A phenylalanine on a loop, with an isoleucine nearby, gave a hydrophobic centre to a largely polar site on a Rieske domain-containing protein from Flavobacteriia. A nanobody directed at this site was mutated by a script, each mutant being made from and compared with the best design so far, called the baseline. Every structure and binding outcome described here was computed rather than measured.

Target sequence: MRKAFIISVLFIALSCASDDDARNNPFLVNLAFQVELNTNLPQYGALNFPGNFVVVNSGGLRGFVIYHPGNSQYFAYELSDPNHSPNECSKMTVSGITASCPCTDDNNEYSIFNGQPTQGGGQYGLKAYRVERSGNIIRVFN

Starting nanobody: QVQLQESGGGLVQPGGSLRLSCAASGTTFPIKDMGWYRQAPGKERELVASINRRGRTFYAESVEGRFTISRDNVKNTLYLQMNSLKPEDTAMYYCRDFDRQSWGQGTQVTVSS

In silico complex, binder last:
């Protein structure tokens, strides 16, 4: 039976975590969400094979990229540029292993392997989301 | 359509060295985000090393300090220098073009006394 976890719950949680620079980004709010990716479906089947990513346009602030490098690992990152107040151009695009901000007034680029800046002067890495796999279902959440 | 051809594999003793090459052809381009994977029998392909379009590298923990990824954008060729080889490095090695989602055919590396 499918659980319907369509919960957009906005929790205003005061962050007290010691390791929270990635969580307390001044440009991006923390939004709780959960998305289930059924890897039996064509749009998510690529995640069963190493070296592939999928862009998911729901969940998080403006969707996320999820990458399977191999060895049952998954990394998921928010597509809002972490060094940019959100605007019409600041949803990133992914090519290869690079996420790029399309805004013409910056040249921000990031690795989807570890979320770190690879070009541009921004100080924040990509906002990471948690990923857990159980059978054919990959859960991405914050 | 890009074609990737690996070469440089072979049989080597533990502690030895090999240099793998991956020649890219079939389109006009510099190669951009590239990587090396390997697959031992019965295992999933695993990332060994990658190099992004800016030259930033990433290495799997098991090979860091022993392997070096590099590329020559004039020749459209990706390299993997493998030093201090161990029997655990025995695998088929594959070139990966991440932008074009392409694999090479692979080159076998066997480390055996």
């Amino acid at each position: 039976m499918r659980k319907a976890f369509i919960i957009s719950v906005l929790f205003i949680a005061l962050s007290c975590a010691s390791d929270d620079d990635a969580r307390n980004n001044p440009f991006l709010v923390n939004l709780a969400f959960q998305v289930e990716l059924n890897t039996n479906l064509p749009q998510y089947g690529a995640l069963n094979f190493p070296g592939n990513f999928v862009v998911v346009n729901s969940g998080g602030l403006r969707g996320f990229v999820i990458y399977h490098p191999g060895n049952s690992q998954y990394f998921a990152y928010e597509l809002s540029d972490p060094n940019h107040s959100p605007n019409e151009c600041s949803k990133m695009t992914v090519s290869g292993i690079t996420a790029s901000c399309p805004c013409t007034d910056d040249n921000n680029e990031y690795s989807i392997f570890n979320g770190q800046p690879t070009q541009g002067g921004g100080q924040y890495g990509l906002k990471a989301y948690r990923v857990e796999r159980s059978g054919n279902i990959i859960r991405v959440f914050n | 359509q890009v074609q990737l051809q690996e070469s440089g594999g072979g049989l080597v003793q533990p502690g030895g060295s090999l240099r793998l090459s991956c020649a890219a052809s079939g389109t006009t381009f510099p190669i951009k985000d590239m990587g090396w994977y390997r697959q031992a029998p019965g295992k999933e392909r695993e990332l060994v090393a990658s190099i992004n379009r800016r030259g930033r590298t990433f290495y799997a923990e098991s090979v860091e300090g022993r392997f070096t990824i590099s590329r020559d954008n004039v020749k459209n060729t990706l390299y993997l220098q493998m030093n201090s080889l161990k029997p655990e490095d025995t695998a088929m090695y594959y070139c990966r073009d991440f932008d074009r989602q392409s694999w090479g055919q692979g080159t076998q590396v066997t480390v055996s006394s």

Numbering runs sequentially along each chain, not by an antibody scheme, and residues are the nanobody's unless marked as the target's. At the start, L47, S50, F58 and F98 surrounded that phenylalanine, target F113, while D33, N52 and F98 met target I97.

## Mutant 1: CDR3

R96F+F98Y was predicted to be severely damaging. R96 had hydrogen-bonded to target N52 and the backbone of target G51, while F98 had rested against target G96, I97 and F113. The mutant could not be placed reliably. A phenyl ring cannot make arginine's hydrogen bonds, which may have contributed.

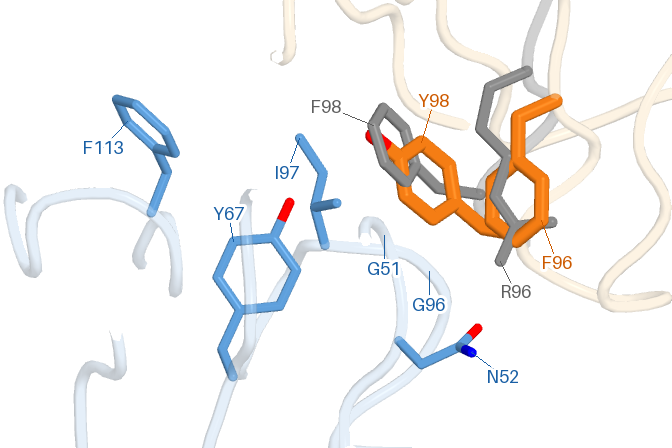
R96F+F98Y near target G51, N52, I97 and F113, with old side chains gray, new ones orange and target residues blue. The close-ups each come from a single predicted structure, whose polar contacts are dashed; some don't hold up in repeat predictions, and the text doesn't count them.

## Mutant 2: CDR3

R96I+D99T was also predicted to be highly damaging. I96 merely grazed target G51, and T99 gave up the aspartate's hydrogen bonds to target S95 and the backbone of target G96. D33 and E44 lost contacts too, suggesting that the disturbance spread beyond CDR3.

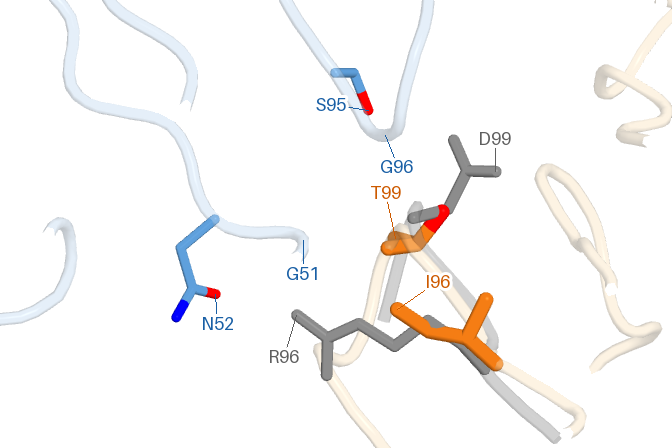
R96I+D99T beside target G51, N52, S95 and G96.

## Mutant 3: CDR2

The prediction for R54S+F58S was damaging. R54's salt bridge to target E109 and contact with target Q119 gave way to a hydrogen bond to the glutamate, and S58 no longer reached target F113. Serine probably offered too little charge, too little nonpolar surface, or both.

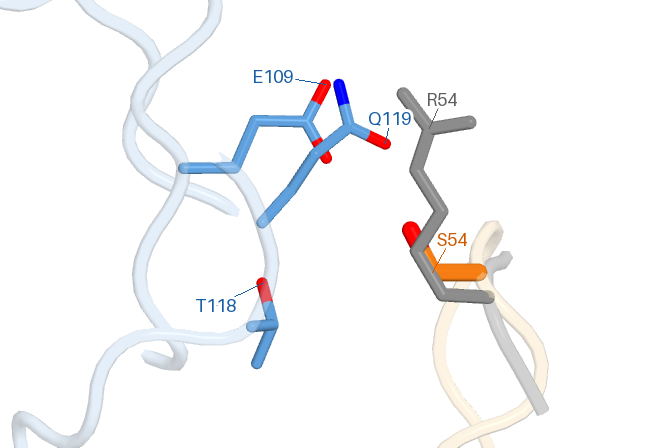
R54S with target E109, T118 and Q119.

## Mutant 4: CDR2 and CDR3

N52T+D99N was predicted to be advantageous and became the baseline. T52 lay against target I97, as the asparagine had. N99 kept the hydrogen bond to target S95 and still touched target G96, though without bonding to its backbone. These contacts did not explain the gain.

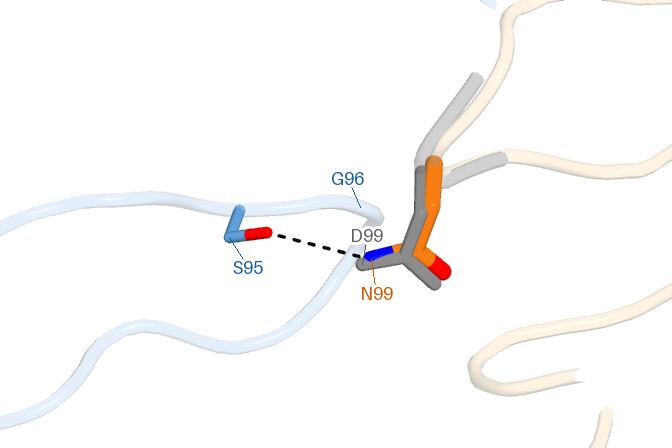
D99N beside target S95 and G96.

## Mutant 5: CDR2 and CDR3

S50M+R53K+R96S+N99H was predicted to be severely damaging, and no dependable binding arrangement emerged. In the baseline, S50 had touched target F113, R53 had paired with target E109, and R96 and N99 had supplied hydrogen bonds. Serine was probably too short to replace R96, but the effects could not be separated.

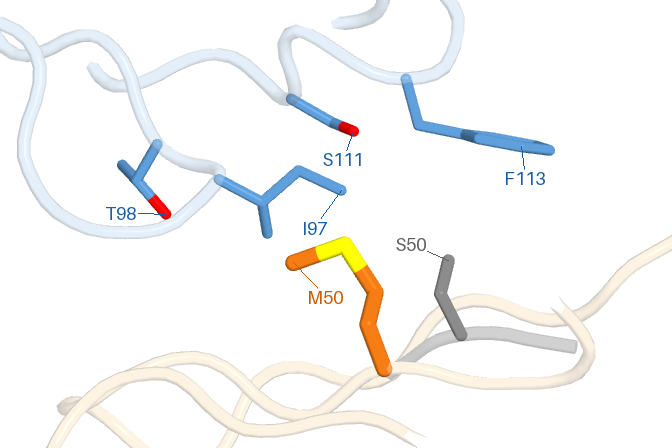
S50M among target I97, T98, S111 and F113.

## Mutant 6: CDR2

Modelling found S50Y+F58Y damaging. Y50 kept target F113 and added contact with target I97 and a hydrogen bond to target S111. However, position 58 lost target N114, F98 left target F113, and E46 and R54 lost hydrogen bonds. The added bulk may have displaced neighbouring interactions.

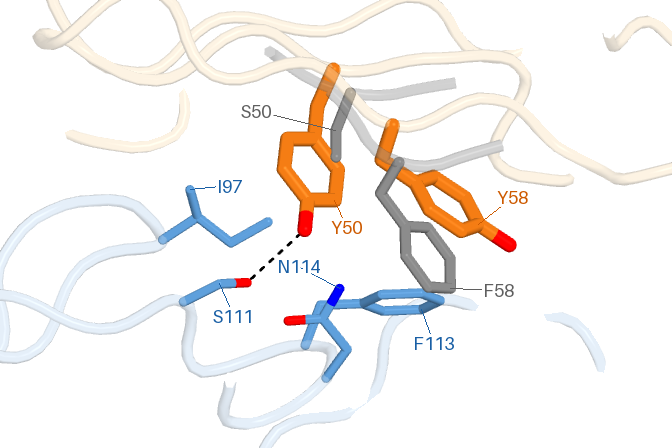
S50Y+F58Y with target I97, S111, F113 and N114.

## Mutant 7: CDR2 and CDR3

For S50K+R54K+R56Y+F98W, the predicted effect was heavily damaging. The original residues had engaged both the hydrophobic centre and target E109, P117, T118 and Q119; the mutant's placement was uncertain. A charge or a larger ring near target F113 may have fitted poorly.

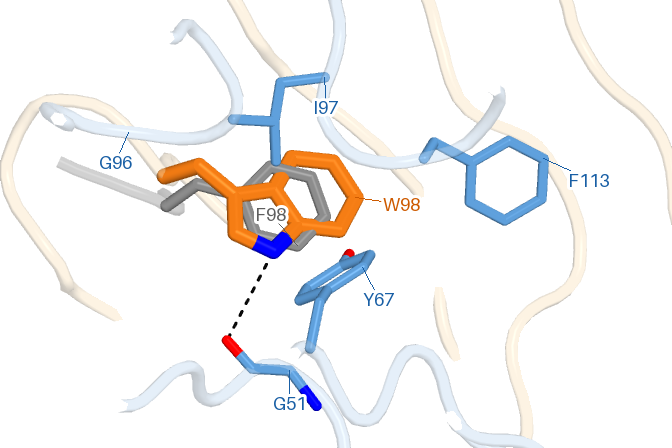
F98W near target Y67, G96, I97 and F113.

## Mutant 8: CDR2

R54K+R56M was predicted to be damaging. K54 still hydrogen-bonded to target Q119 but lost the salt bridge to target E109, so conserving charge did not conserve the pairing. M56 lay along target Q116 and T118, lacking arginine's hydrogen bond to the backbone of target P117. Either loss could have mattered.

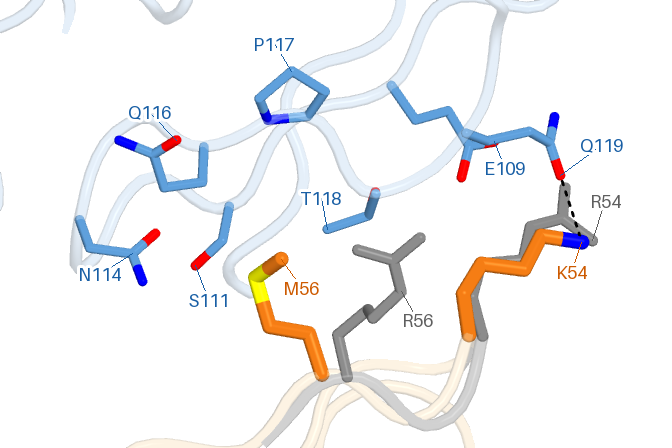
R54K+R56M with target E109, Q116, P117, T118 and Q119.

## Mutant 9: CDR1 and CDR2

T28D+R56Y, predicted to be advantageous, was carried forward. Position 28 made no lasting contact before or after. Y56 exchanged the backbone bond at target P117 for a hydrogen bond to target N114, kept target T118 and reached target S111. A flat ring with a polar tip plausibly suited this surface, although an indirect effect of D28 remained possible.

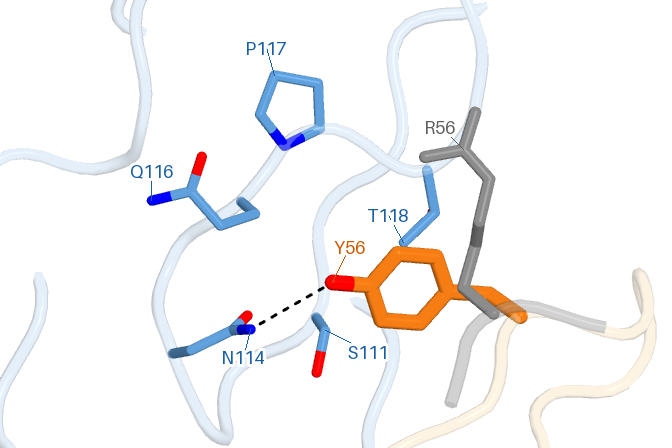
R56Y beside target S111, N114, P117 and T118.

## Mutant 10: CDR2 and CDR3

S50G+R54H+F58L+F98W was computed to be severely damaging. G50 and W98 both lost target F113, although W98 gained a hydrogen bond to target Y67. L58 kept target F113 but not target N114. H54 only hydrogen-bonded to target E109 where R54 had formed a salt bridge, and R53's bridge vanished too. Nonpolar and ionic contacts thus eroded together.

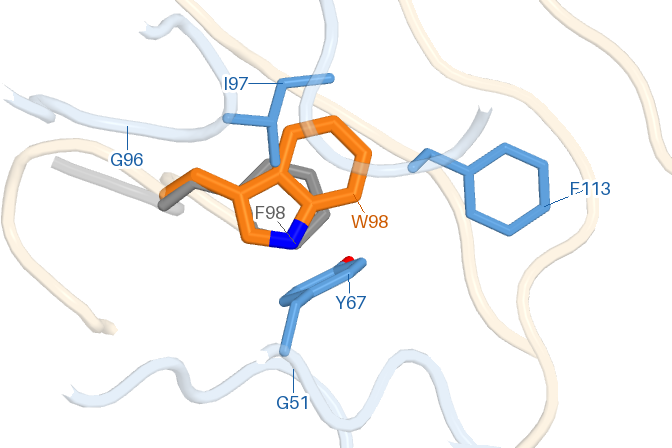
F98W among target G51, Y67, G96, I97 and F113.

## Mutant 11: all three CDRs

A strongly damaging effect was predicted for D33F+S50N+R54H+F98Y, which gave no trustworthy complex. D33 had hydrogen-bonded to the backbone of target I97 and T98 and to that threonine's side chain, a role phenylalanine cannot fill. Replacing R54, the partner of target E109, may have added to the cost.

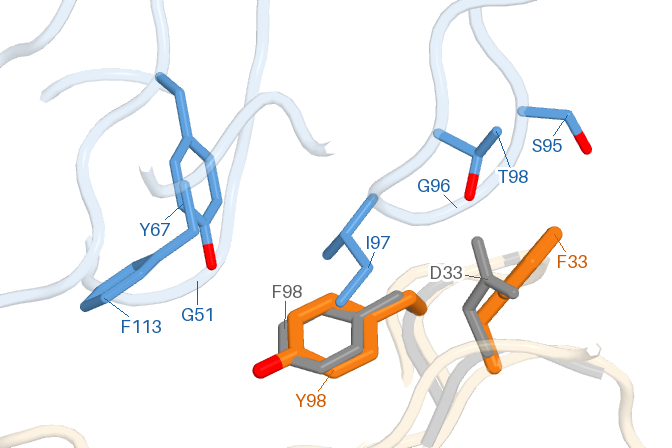
D33F+F98Y near target G96, I97, T98 and F113.

## Mutant 12: all three CDRs

K32N+F58I+F98Y+Q101R was predicted to be advantageous, and all four mutations entered the baseline. R101 hydrogen-bonded to the backbone of target F53, whereas glutamine had only brushed target N52. I58 retained target F113 but not target N114. Y98 stayed on target G96 and I97 while trading target F113 for G51, and position 32 remained out of steady contact.

Y37, R45 and S50 lost contacts, so the new backbone bond may have offset several losses, though no mutant isolated it. F98Y's earlier appearances in damaging combinations had evidently not ruled it out.

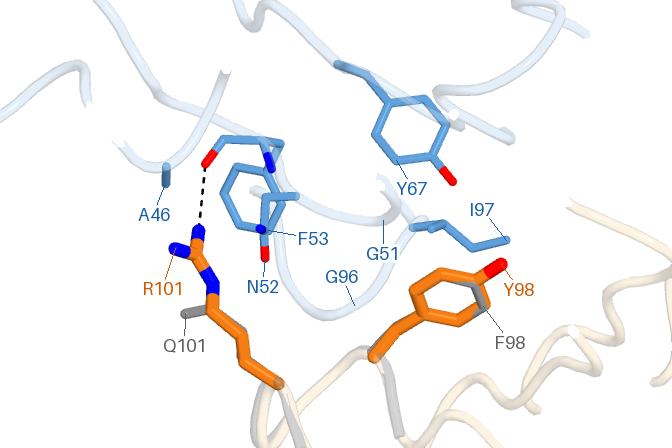
F98Y+Q101R with target G51, N52, F53, G96 and I97.

## Mutant 13: all three CDRs

P30S+R53S+T57K+R101G came out as damaging in the prediction. R53 had been touching target T98 and bonding to the backbone of target S95; serine did neither. G101 forfeited the bond to target F53. Positions 30 and 57 had no steady contacts either way, making the lost arginines the likelier cause, despite new backbone bonds from E44.

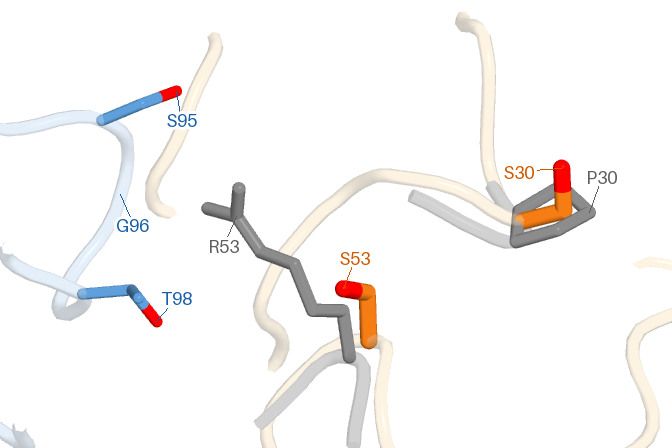
P30S+R53S with target S95, G96 and T98.

## Mutant 14: CDR1 and CDR2

D33K+R53H was predicted to be severely damaging, leaving the nanobody without a well-defined position. Both original residues had bonded to the target's S95–T98 stretch. Aspartate accepts hydrogen bonds from backbone amides whereas lysine is a donor, so the reversal at position 33 probably broke that match.

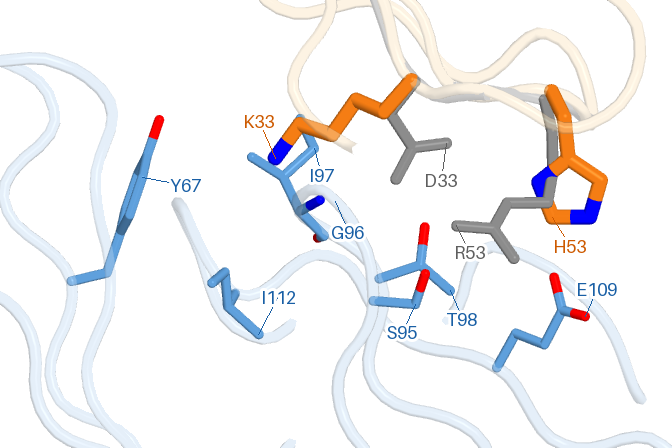
D33K+R53H laid onto the baseline's pose, near target S95, I97, T98 and E109.

## Mutant 15: CDR2

T52Y alone was predicted to be advantageous and was retained. Threonine had touched only target I97. Tyrosine kept that contact, extended to target S111 and T118, and hydrogen-bonded to the serine, while N99 regained contact with target G96. Here the gain belonged to one mutation, probably because its ring spanned the hydrophobic centre and the polar border.

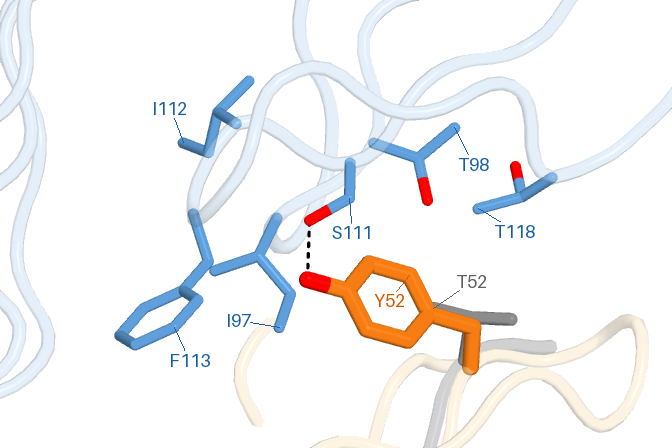
T52Y among target I97, S111, F113 and T118.

## Mutant 16: CDR2 and CDR3

Modelling marked R53Y+R96Q as highly damaging. Y53 leaned on and hydrogen-bonded to target E109, which R53 had scarcely reached in this baseline. Q96, however, only skimmed target P50 and G51. Losing R96's bonds to target G51 and N52 probably outweighed any benefit from the tyrosine.

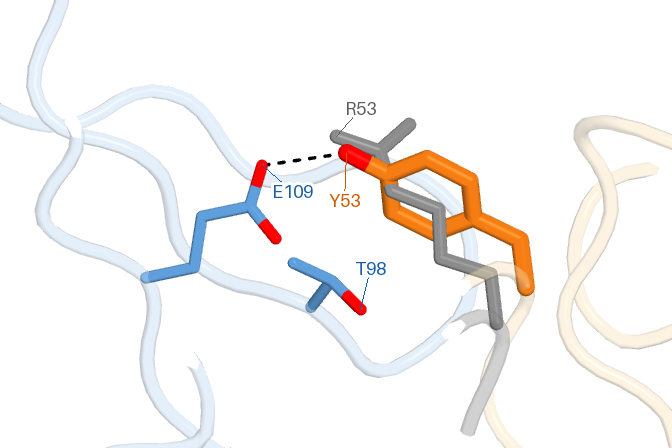
R53Y beside target T98 and E109.

## The resulting design

Mutant 15 was the best overall and was predicted to be far better than the start. It carried T28D+K32N+N52Y+R56Y+F58I+F98Y+D99N+Q101R.

Final nanobody: QVQLQESGGGLVQPGGSLRLSCAASGTDFPINDMGWYRQAPGKERELVASIYRRGYTIYAESVEGRFTISRDNVKNTLYLQMNSLKPEDTAMYYCRDYNRRSWGQGTQVTVSS

Its interface was modelled with confidence, although R101's earlier backbone bond was not among the final contacts.

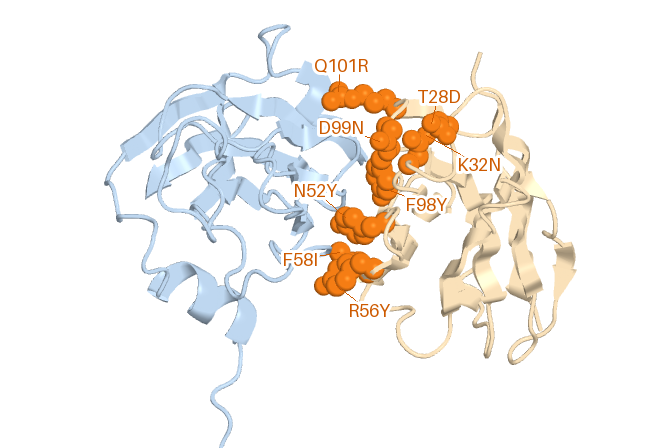
The whole final complex, with the target pale blue, the nanobody pale orange and side chains that differ from the start as orange spheres.

## What the predictions favored

The predictions favored a nonpolar centre surrounded by specific polar contacts. In the centre, isoleucine at 58 covered target F113 and tyrosine at 98 covered target G96 and I97. Tyrosines at 52 and 56 lay against target T118 and hydrogen-bonded to target S111 and N114, respectively.

Around them, the favored residues were aspartate at 33 for the backbone of target I97 and T98, arginine at 54 for target E109, and arginine at 96 for target G51 and N52. Asparagine at 99 bonded to target S95, and framework Y37 to the backbone of target P69.

The predictions argued against replacing D33, R54 or R96, even with lysine in the case of R54. Every mutant that altered S50 or R53, or placed tryptophan at 98, also fared worse. These mutations always came with others, so the cautions rested on recurring patterns; only tyrosine at 52 was shown to be favored on its own.